Designing a nanobody against a tick Kunitz domain protein

The nanobody covers a patch of strands and loops on a putative Kunitz domain protein from Amblyomma cajennense, where hydrophobic side chains lie among polar groups and exposed backbone. The structures and binding effects described here all come from a model, and none has been measured in an experiment.

Target sequence: MNFLAIILLSCWSGAALAGNGEILERDSPNWPIRGDCGRVPDLTGKKCNYGVHELRYFFEHATNKCRLWIRPKCEDADIGNVFKLRRHCMRTCIPESPCRKAKWGQDKLPKNETKPGYTYYPRGDYCTKRRYKKNAPFGFEHNRFQTADECQEACAPGHPLPGQ

Starting nanobody sequence: EVQLQESGGGLVQAGGSLRLSCAASGRTRFTYVMGWFRQAPGKEREFVAEINLRFGVTYYADSVKGRFTISRDNAKNTVYLQMNSLKPEDTAVYYCAAVVYVVEITDYWGQGTQVTVSS

Modelled complex:
Amino acid sequence: MNFLAIILLSCWSGAALAGNGEILERDSPNWPIRGDCGRVPDLTGKKCNYGVHELRYFFEHATNKCRLWIRPKCEDADIGNVFKLRRHCMRTCIPESPCRKAKWGQDKLPKNETKPGYTYYPRGDYCTKRRYKKNAPFGFEHNRFQTADECQEACAPGHPLPGQ
Amino acid sequence: EVQLQESGGGLVQAGGSLRLSCAASGRTRFTYVMGWFRQAPGKEREFVAEINLRFGVTYYADSVKGRFTISRDNAKNTVYLQMNSLKPEDTAVYYCAAVVYVVEITDYWGQGTQVTVSS
């Protein structure tokens, strides 16, 4: 039975589509599912074109984070605990992570009423500088960080740039 | 900008061993992979071995598996290629390569070091 038939026939179809353009998506028939998040990622791959590299992400159980990994381009991409995008790894393995939603801050307030900070933007996979009210809480749970390095380590581990 | 300096090449008899070194300098914090390629006269450059610097995962061409070992020295920004049981067909210029990622993946190459295996 296709999920599309269920969506089209229920009064909840609009709610399922209210995810801001994040409708049901799959990159391939073998794309990772929640159960794959506990697997050891296949860092070796199969039938690889050595000398050509690609960005991949895996759920690192020890840190509870989705980590960047650069590997040879291989034919078995996107299987098990290996993702093309960090946001897909996070959506699948850590759906409640504060890193999944950027905190854009208060850019209209005067500087003397705000403090600088950083937030992780999952669609761009980078930390960006923003201004927040002086009493805004900072920390991983808020996706507001004092430094770009803190933001990157918390939400974009393995990414080379601390912020953009 | 990463600069790569190879060393350790030379002439060796078949069955012998050599150890190549590649020292990386410059902006090495963004280097994720280092490896070796080789090019014999009249042939295309071919992959030999590589190592992921963060995770230590290694890859080898089938022609060198069991004979060559790639390794890294965390403190010196250096990778090594231990070449054992050398054969005349291993004769080539050996190039070190570094895979750098900042905005996009960029490859850097050394100048190469000659390895000649006499029969």

Numbering is sequential along each chain and follows no antibody scheme. The target's strands supply H53 to L55, R67 to I70, and P72. Its loops add L43, Y50, G51 and a tail running from G158 to Q164. Each step mutates the running best, which at first is the starting nanobody.

Step 1. What happens when Y32K in CDR1, F55Y and V57Y in CDR2, and Y101F in CDR3 are made together?

Prediction: Predicted binding is far weaker, and the starting design stays. Binder Y32 and Y101 both originally rest against target L68 and I70, so a lysine at 32 may bring charge into a hydrophobic patch. The variant cannot be placed reliably on the target, however, and no single mutation can be blamed.

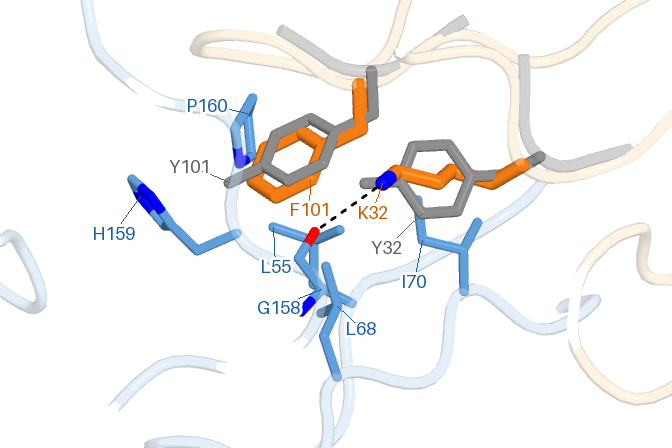
Y101F and Y32K near target L55, L68, I70 and P160, with old side chains in gray, new ones in orange and target residues in blue. The close-ups each come from a single predicted structure, whose polar contacts are dashed; only those that persist from model to model count as bonds in the text.

Step 2. How does the combination Y32R, F55Y, V57D and Y59H fare?

Prediction: It is expected to reduce affinity and is dropped. Binder R32 keeps the hydrogen bond to target G158's backbone but loses target L68. Binder Y55 gains a bond to that leucine's backbone while giving up target F58 and W69. Binder D57 leaves target L43, and H59 loses target T44, P72 and the bond to L43. Thinner hydrophobic packing is a plausible cause.

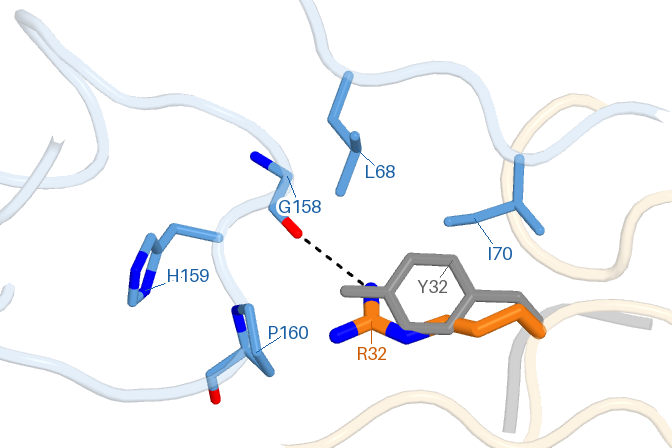
Y32R beside target L68, I70 and G158.

Step 3. What does D107E do in CDR3?

Prediction: Computed affinity is about the same, so the running best stands. The aspartate grazes target G51, and the longer glutamate only brushes target G51, V52 and H53. A new hydrogen bond from binder R29 to target Q164 brings no evident benefit.

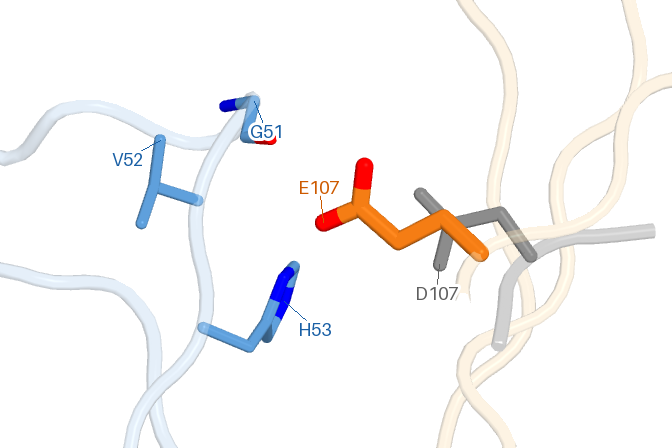
D107E beside target G51, V52 and H53.

Step 4. What follows from V99N in CDR3?

Prediction: The calculation strongly disfavors it, and valine stays. Binder V99 lies against target H53, whereas the variant has no dependable binding geometry. Asparagine is similar in size but polar, and may lose its surrounding water here without finding a hydrogen-bond partner.

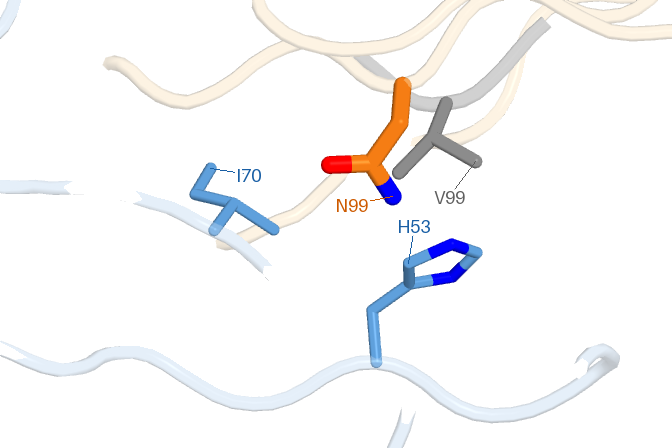
V99N with target H53 and I70.

Step 5. How does R54Y in CDR2 affect the design?

Prediction: Predicted binding is essentially unchanged, and the mutation is not kept. Binder R54 sits near target R67, another positive charge. Tyrosine removes that pairing, hydrogen-bonds to the target arginine and packs against both it and target P160. These contacts look helpful and do not explain the flat result.

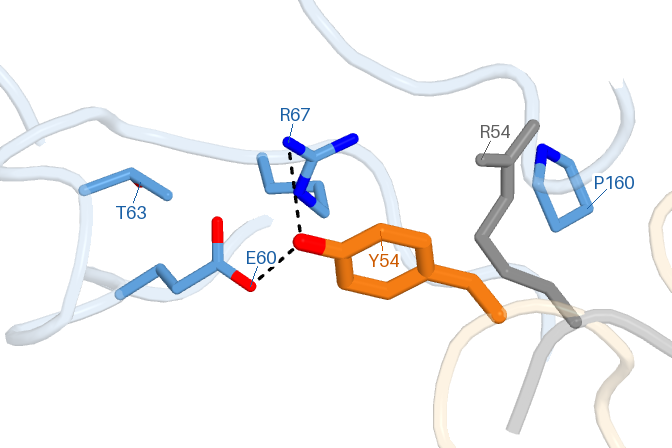
R54Y near target R67 and P160.

Step 6. What comes of F30N, Y32A, Y59F and D107N together?

Prediction: The set is expected to enhance affinity and becomes the running best. Binder N30 still meets target P160, and N107 still skims target G51. Binder A32 retains only target I70, while F59 in CDR2 keeps target T44, Y50 and P72 but lacks the hydroxyl that bonded to target L43's backbone. These losses do not account for the gain, and no mutation can be credited alone.

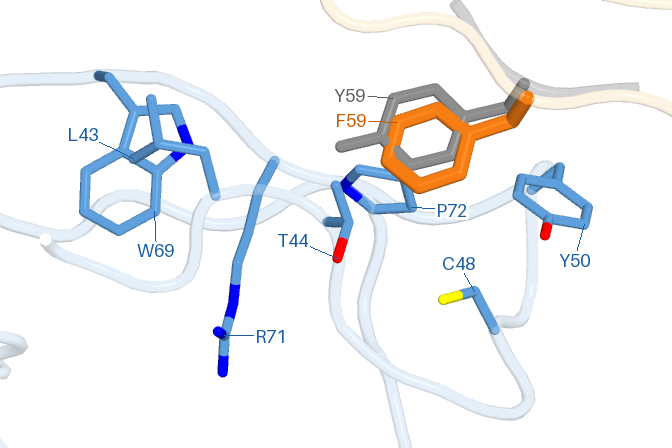
Y59F among target L43, T44, Y50 and P72.

Step 7. What is the effect of Y101L in CDR3?

Prediction: This variant is expected to be a weaker binder and is set aside. Leucine still touches target L55, I70 and P160, but loses target L68. The larger aromatic ring probably spans this hydrophobic patch more fully.

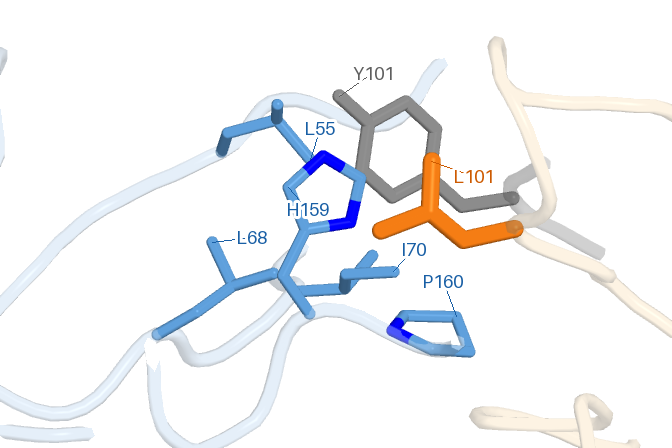
Y101L with target L55, L68, I70 and P160.

Step 8. How do R27L and R29S in CDR1 fare alongside F55L and V99Q?

Prediction: They are expected to reduce affinity sharply, and none is kept. Beforehand, binder R27 and R29 lie along the target's tail, F55 covers target W69 and its neighbors, and V99 meets target H53. Afterward there is no trustworthy pose. A polar amide at binder position 99 echoes step 4, although the other mutations may contribute.

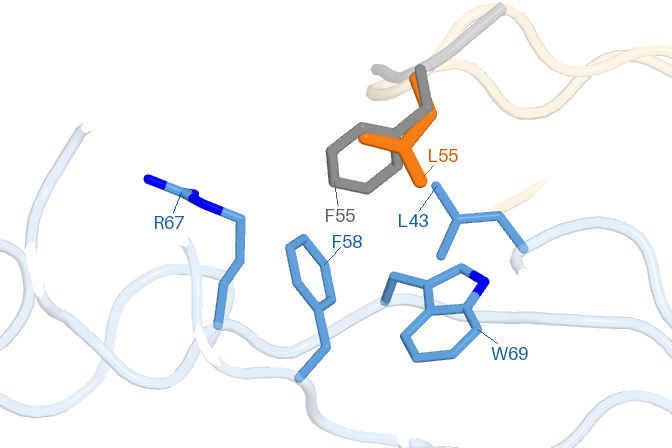
F55L, laid onto the earlier design's pose, near target L43, F58, R67 and W69.

Step 9. What does N30Y do in CDR1?

Prediction: The calculation has no clear preference, so asparagine remains. Binder N30 rests on target P160, while tyrosine finds no lasting partner. That proline contact alone seems to contribute little in this design.

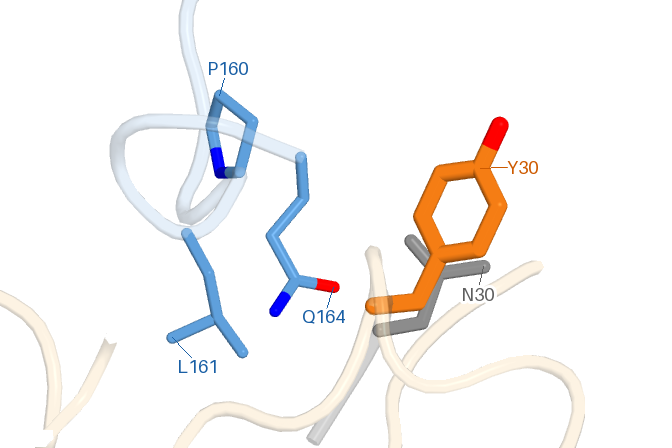
N30Y near target P160, L161 and Q164.

Step 10. What happens with A32Y, a return to the starting residue in CDR1?

Prediction: Predicted binding is stronger, and this is the new running best. Alanine reaches only target I70. Tyrosine adds target L68 and G158 and hydrogen-bonds to the glycine's backbone, plausibly bridging strand and tail. Elsewhere, binder R29 gains a bond to target P162's backbone and CDR2 sheds some packing. Step 6 may therefore have succeeded despite Y32A.

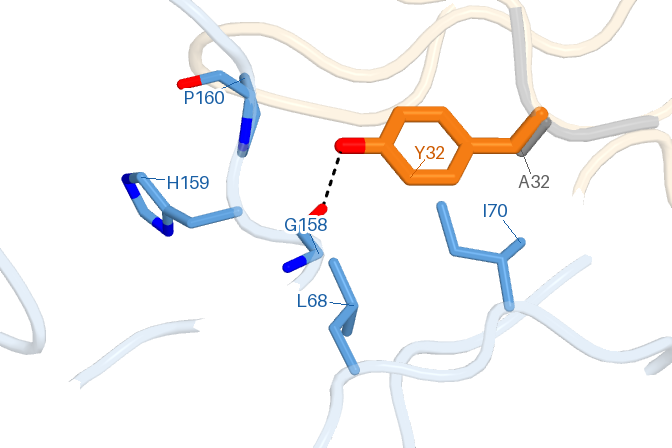
A32Y beside target L68, I70 and G158.

Step 11. How does F55I in CDR2 turn out?

Prediction: It is favored by the calculation and carried forward. Phenylalanine contacts target F58, R67 and W69, and isoleucine keeps only W69. Binder V57 also leaves target L43, but binder Y32 gains target P160, framework F37 gains target Y50, and binder N107 bonds to target G51's backbone. The smaller side chain may let the rest of the nanobody settle more closely.

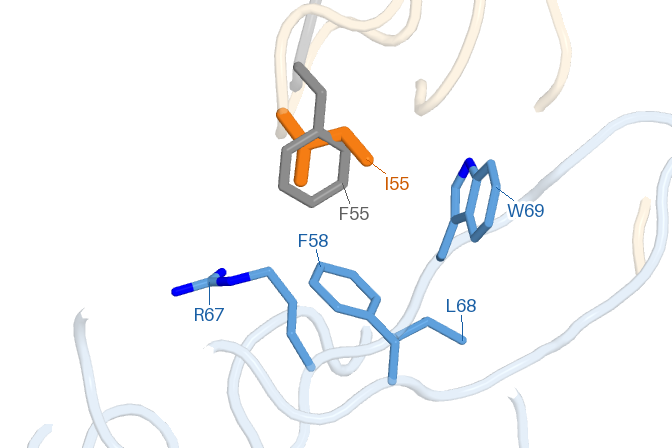
F55I near target F58, R67 and W69.

Step 12. What results from I55F, V57T, F59Y and I105L?

Prediction: Expected affinity holds about level, leaving the running best in place. In CDR3, L105 adds target L55 and I70 to the isoleucine's partners, H53 and E54. Binder F55 regains target F58 and R67, Y59 packs as phenylalanine does, and position 57 stays disengaged. Binder Y32 loses target P160, so gains and losses may cancel.

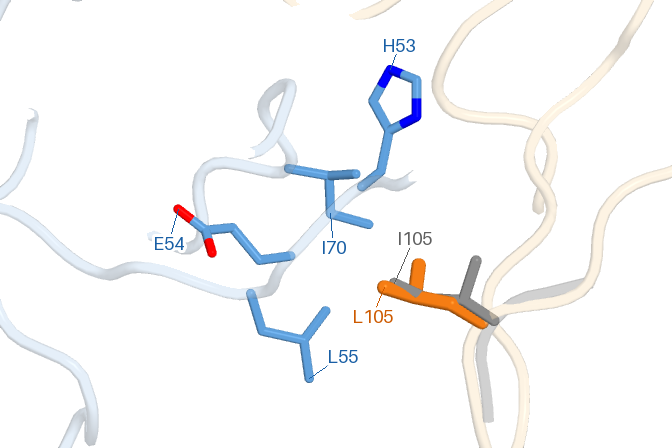
I105L with target H53, E54, L55 and I70.

Step 13. What if R29K, N30G, I55F and I105V are combined?

Prediction: The variant is expected to be a much weaker binder and is discarded. Binder K29 and G30 largely release the target's tail, including a hydrogen bond to L161's backbone, and V105 only grazes target H53 and L55. Binder F55 recovers target F58 and R67, but the pose shifts and binder R54 approaches the like-charged R67. Loosening CDR1 and CDR3 together may explain the drop.

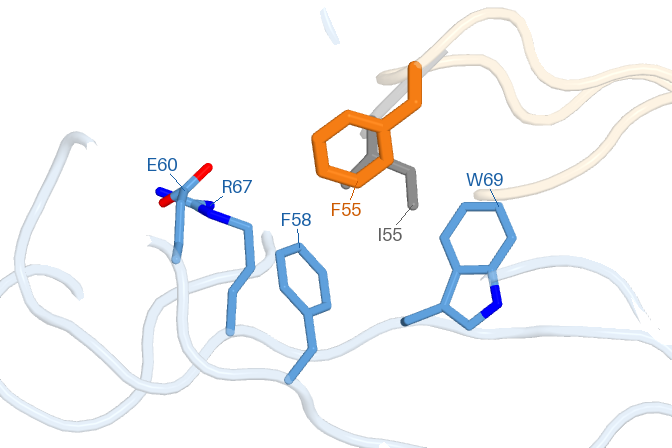
I55F beside target F58, R67 and W69.

Step 14. How does the design respond to N30E in CDR1?

Prediction: Predicted binding is weaker, so asparagine is retained. Binder N30 now both touches target P160 and bonds to target L161's backbone. Glutamate does neither, and binder R29 also slips off that leucine. Since tyrosine is tolerated in step 9, the cost may come from the negative charge or from losing the more recently formed hydrogen bond.

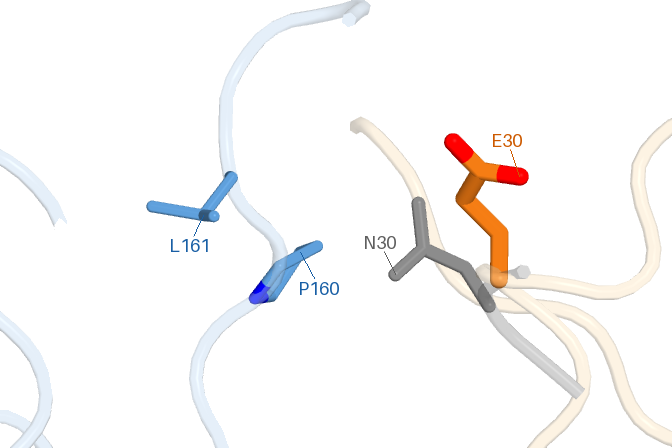
N30E near target P160 and L161.

Step 15. What does F59L do in CDR2?

Prediction: Modelled affinity hardly moves, and phenylalanine stays. Leucine loses target L43 but holds target Y50 and P72, and binder E50 picks up contact with the same proline. An aromatic ring appears dispensable here.

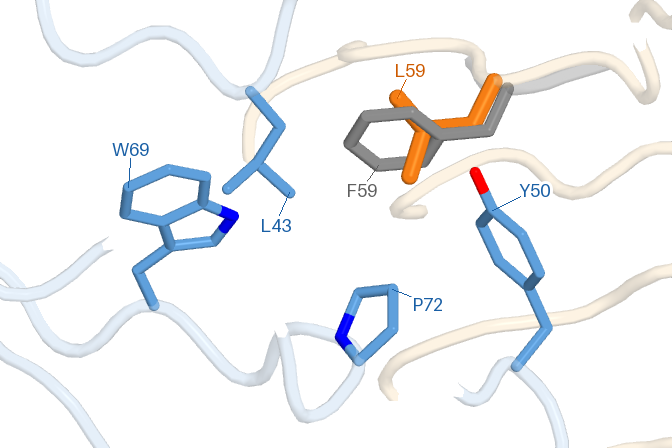
F59L among target L43, Y50 and P72.

Step 16. What is the outcome of I55F, F59Y, E104K and N107D?

Prediction: The combination is disfavored by the calculation and is not adopted. Binder F55 packs more widely, Y59 bonds to target L43's backbone, and CDR3 position 104 has no stable contact either way. However, binder D107 lacks asparagine's bond to target G51, and binder Y32 loses target P160. Those losses may outweigh the gains, though no mutation is isolated.

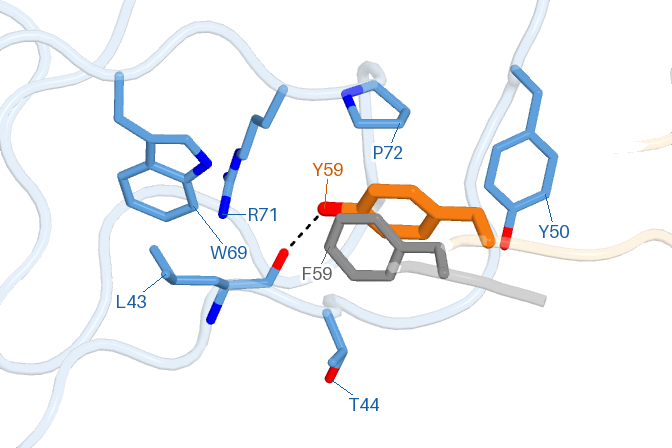
F59Y with target L43, T44, Y50 and P72.

Step 17. What follows from Y32L in CDR1?

Prediction: It is expected to reduce affinity greatly, and tyrosine stays. Leucine keeps target I70 but loses target L68, P160 and the bond to G158. Binder I105 gains target I70, while binder F37, Y101 and N107 all lose contacts. Because alanine is tolerated within step 6, leucine's branched shape may disturb the fit beyond simply removing the ring and hydroxyl.

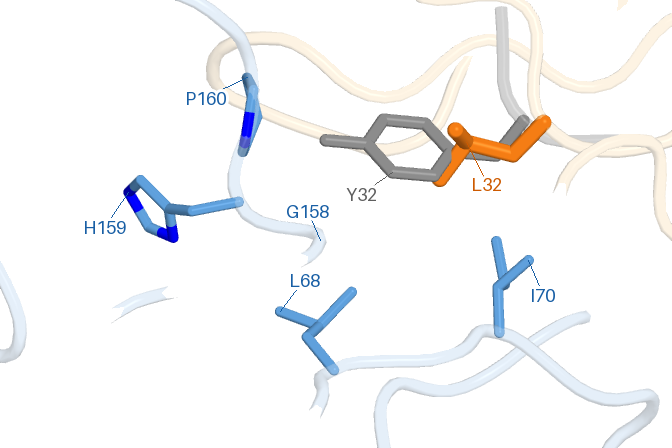
Y32L beside target L68, I70, G158 and P160.

The best design overall comes from step 11. It carries F30N, F55I, Y59F and D107N, has a confidently modelled interface, and is expected to be a far stronger binder than the starting nanobody.

Final sequence: EVQLQESGGGLVQAGGSLRLSCAASGRTRNTYVMGWFRQAPGKEREFVAEINLRIGVTFYADSVKGRFTISRDNAKNTVYLQMNSLKPEDTAVYYCAAVVYVVEITNYWGQGTQVTVSS

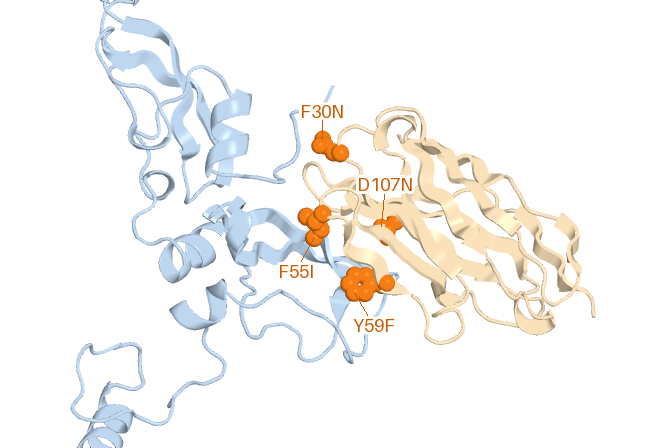
The whole final complex, with the target in pale blue, the binder in pale orange and side chains that differ from the start as orange spheres.

The predictions favor a binder with tyrosines at 32 and 101 over target L68, I70 and P160, with Y32 also bonding to target G158's backbone. Beside them, target H53 suits a nonpolar valine at binder 99 and isoleucine, or possibly leucine, at 105. Binder 55 does better with isoleucine than phenylalanine against target W69, and 59 accepts phenylalanine or leucine over target Y50 and P72.

Around this core, the favored design uses neutral asparagines at 30 and 107 to bond to target backbone, and arginines at 27 and 29 to hold the tail. Binder F37 and F47 meet target Y50, while binder E50 and N52 bond to target H53 and I70, though alternatives at these positions are untested. The calculations argue against leucine at 32 or 101, a polar amide at 99 and glutamate at 30. Less certainly, since the evidence comes from combined mutations, they also disfavor positive charge at 32 and trimming the CDR1 and CDR3 side chains together.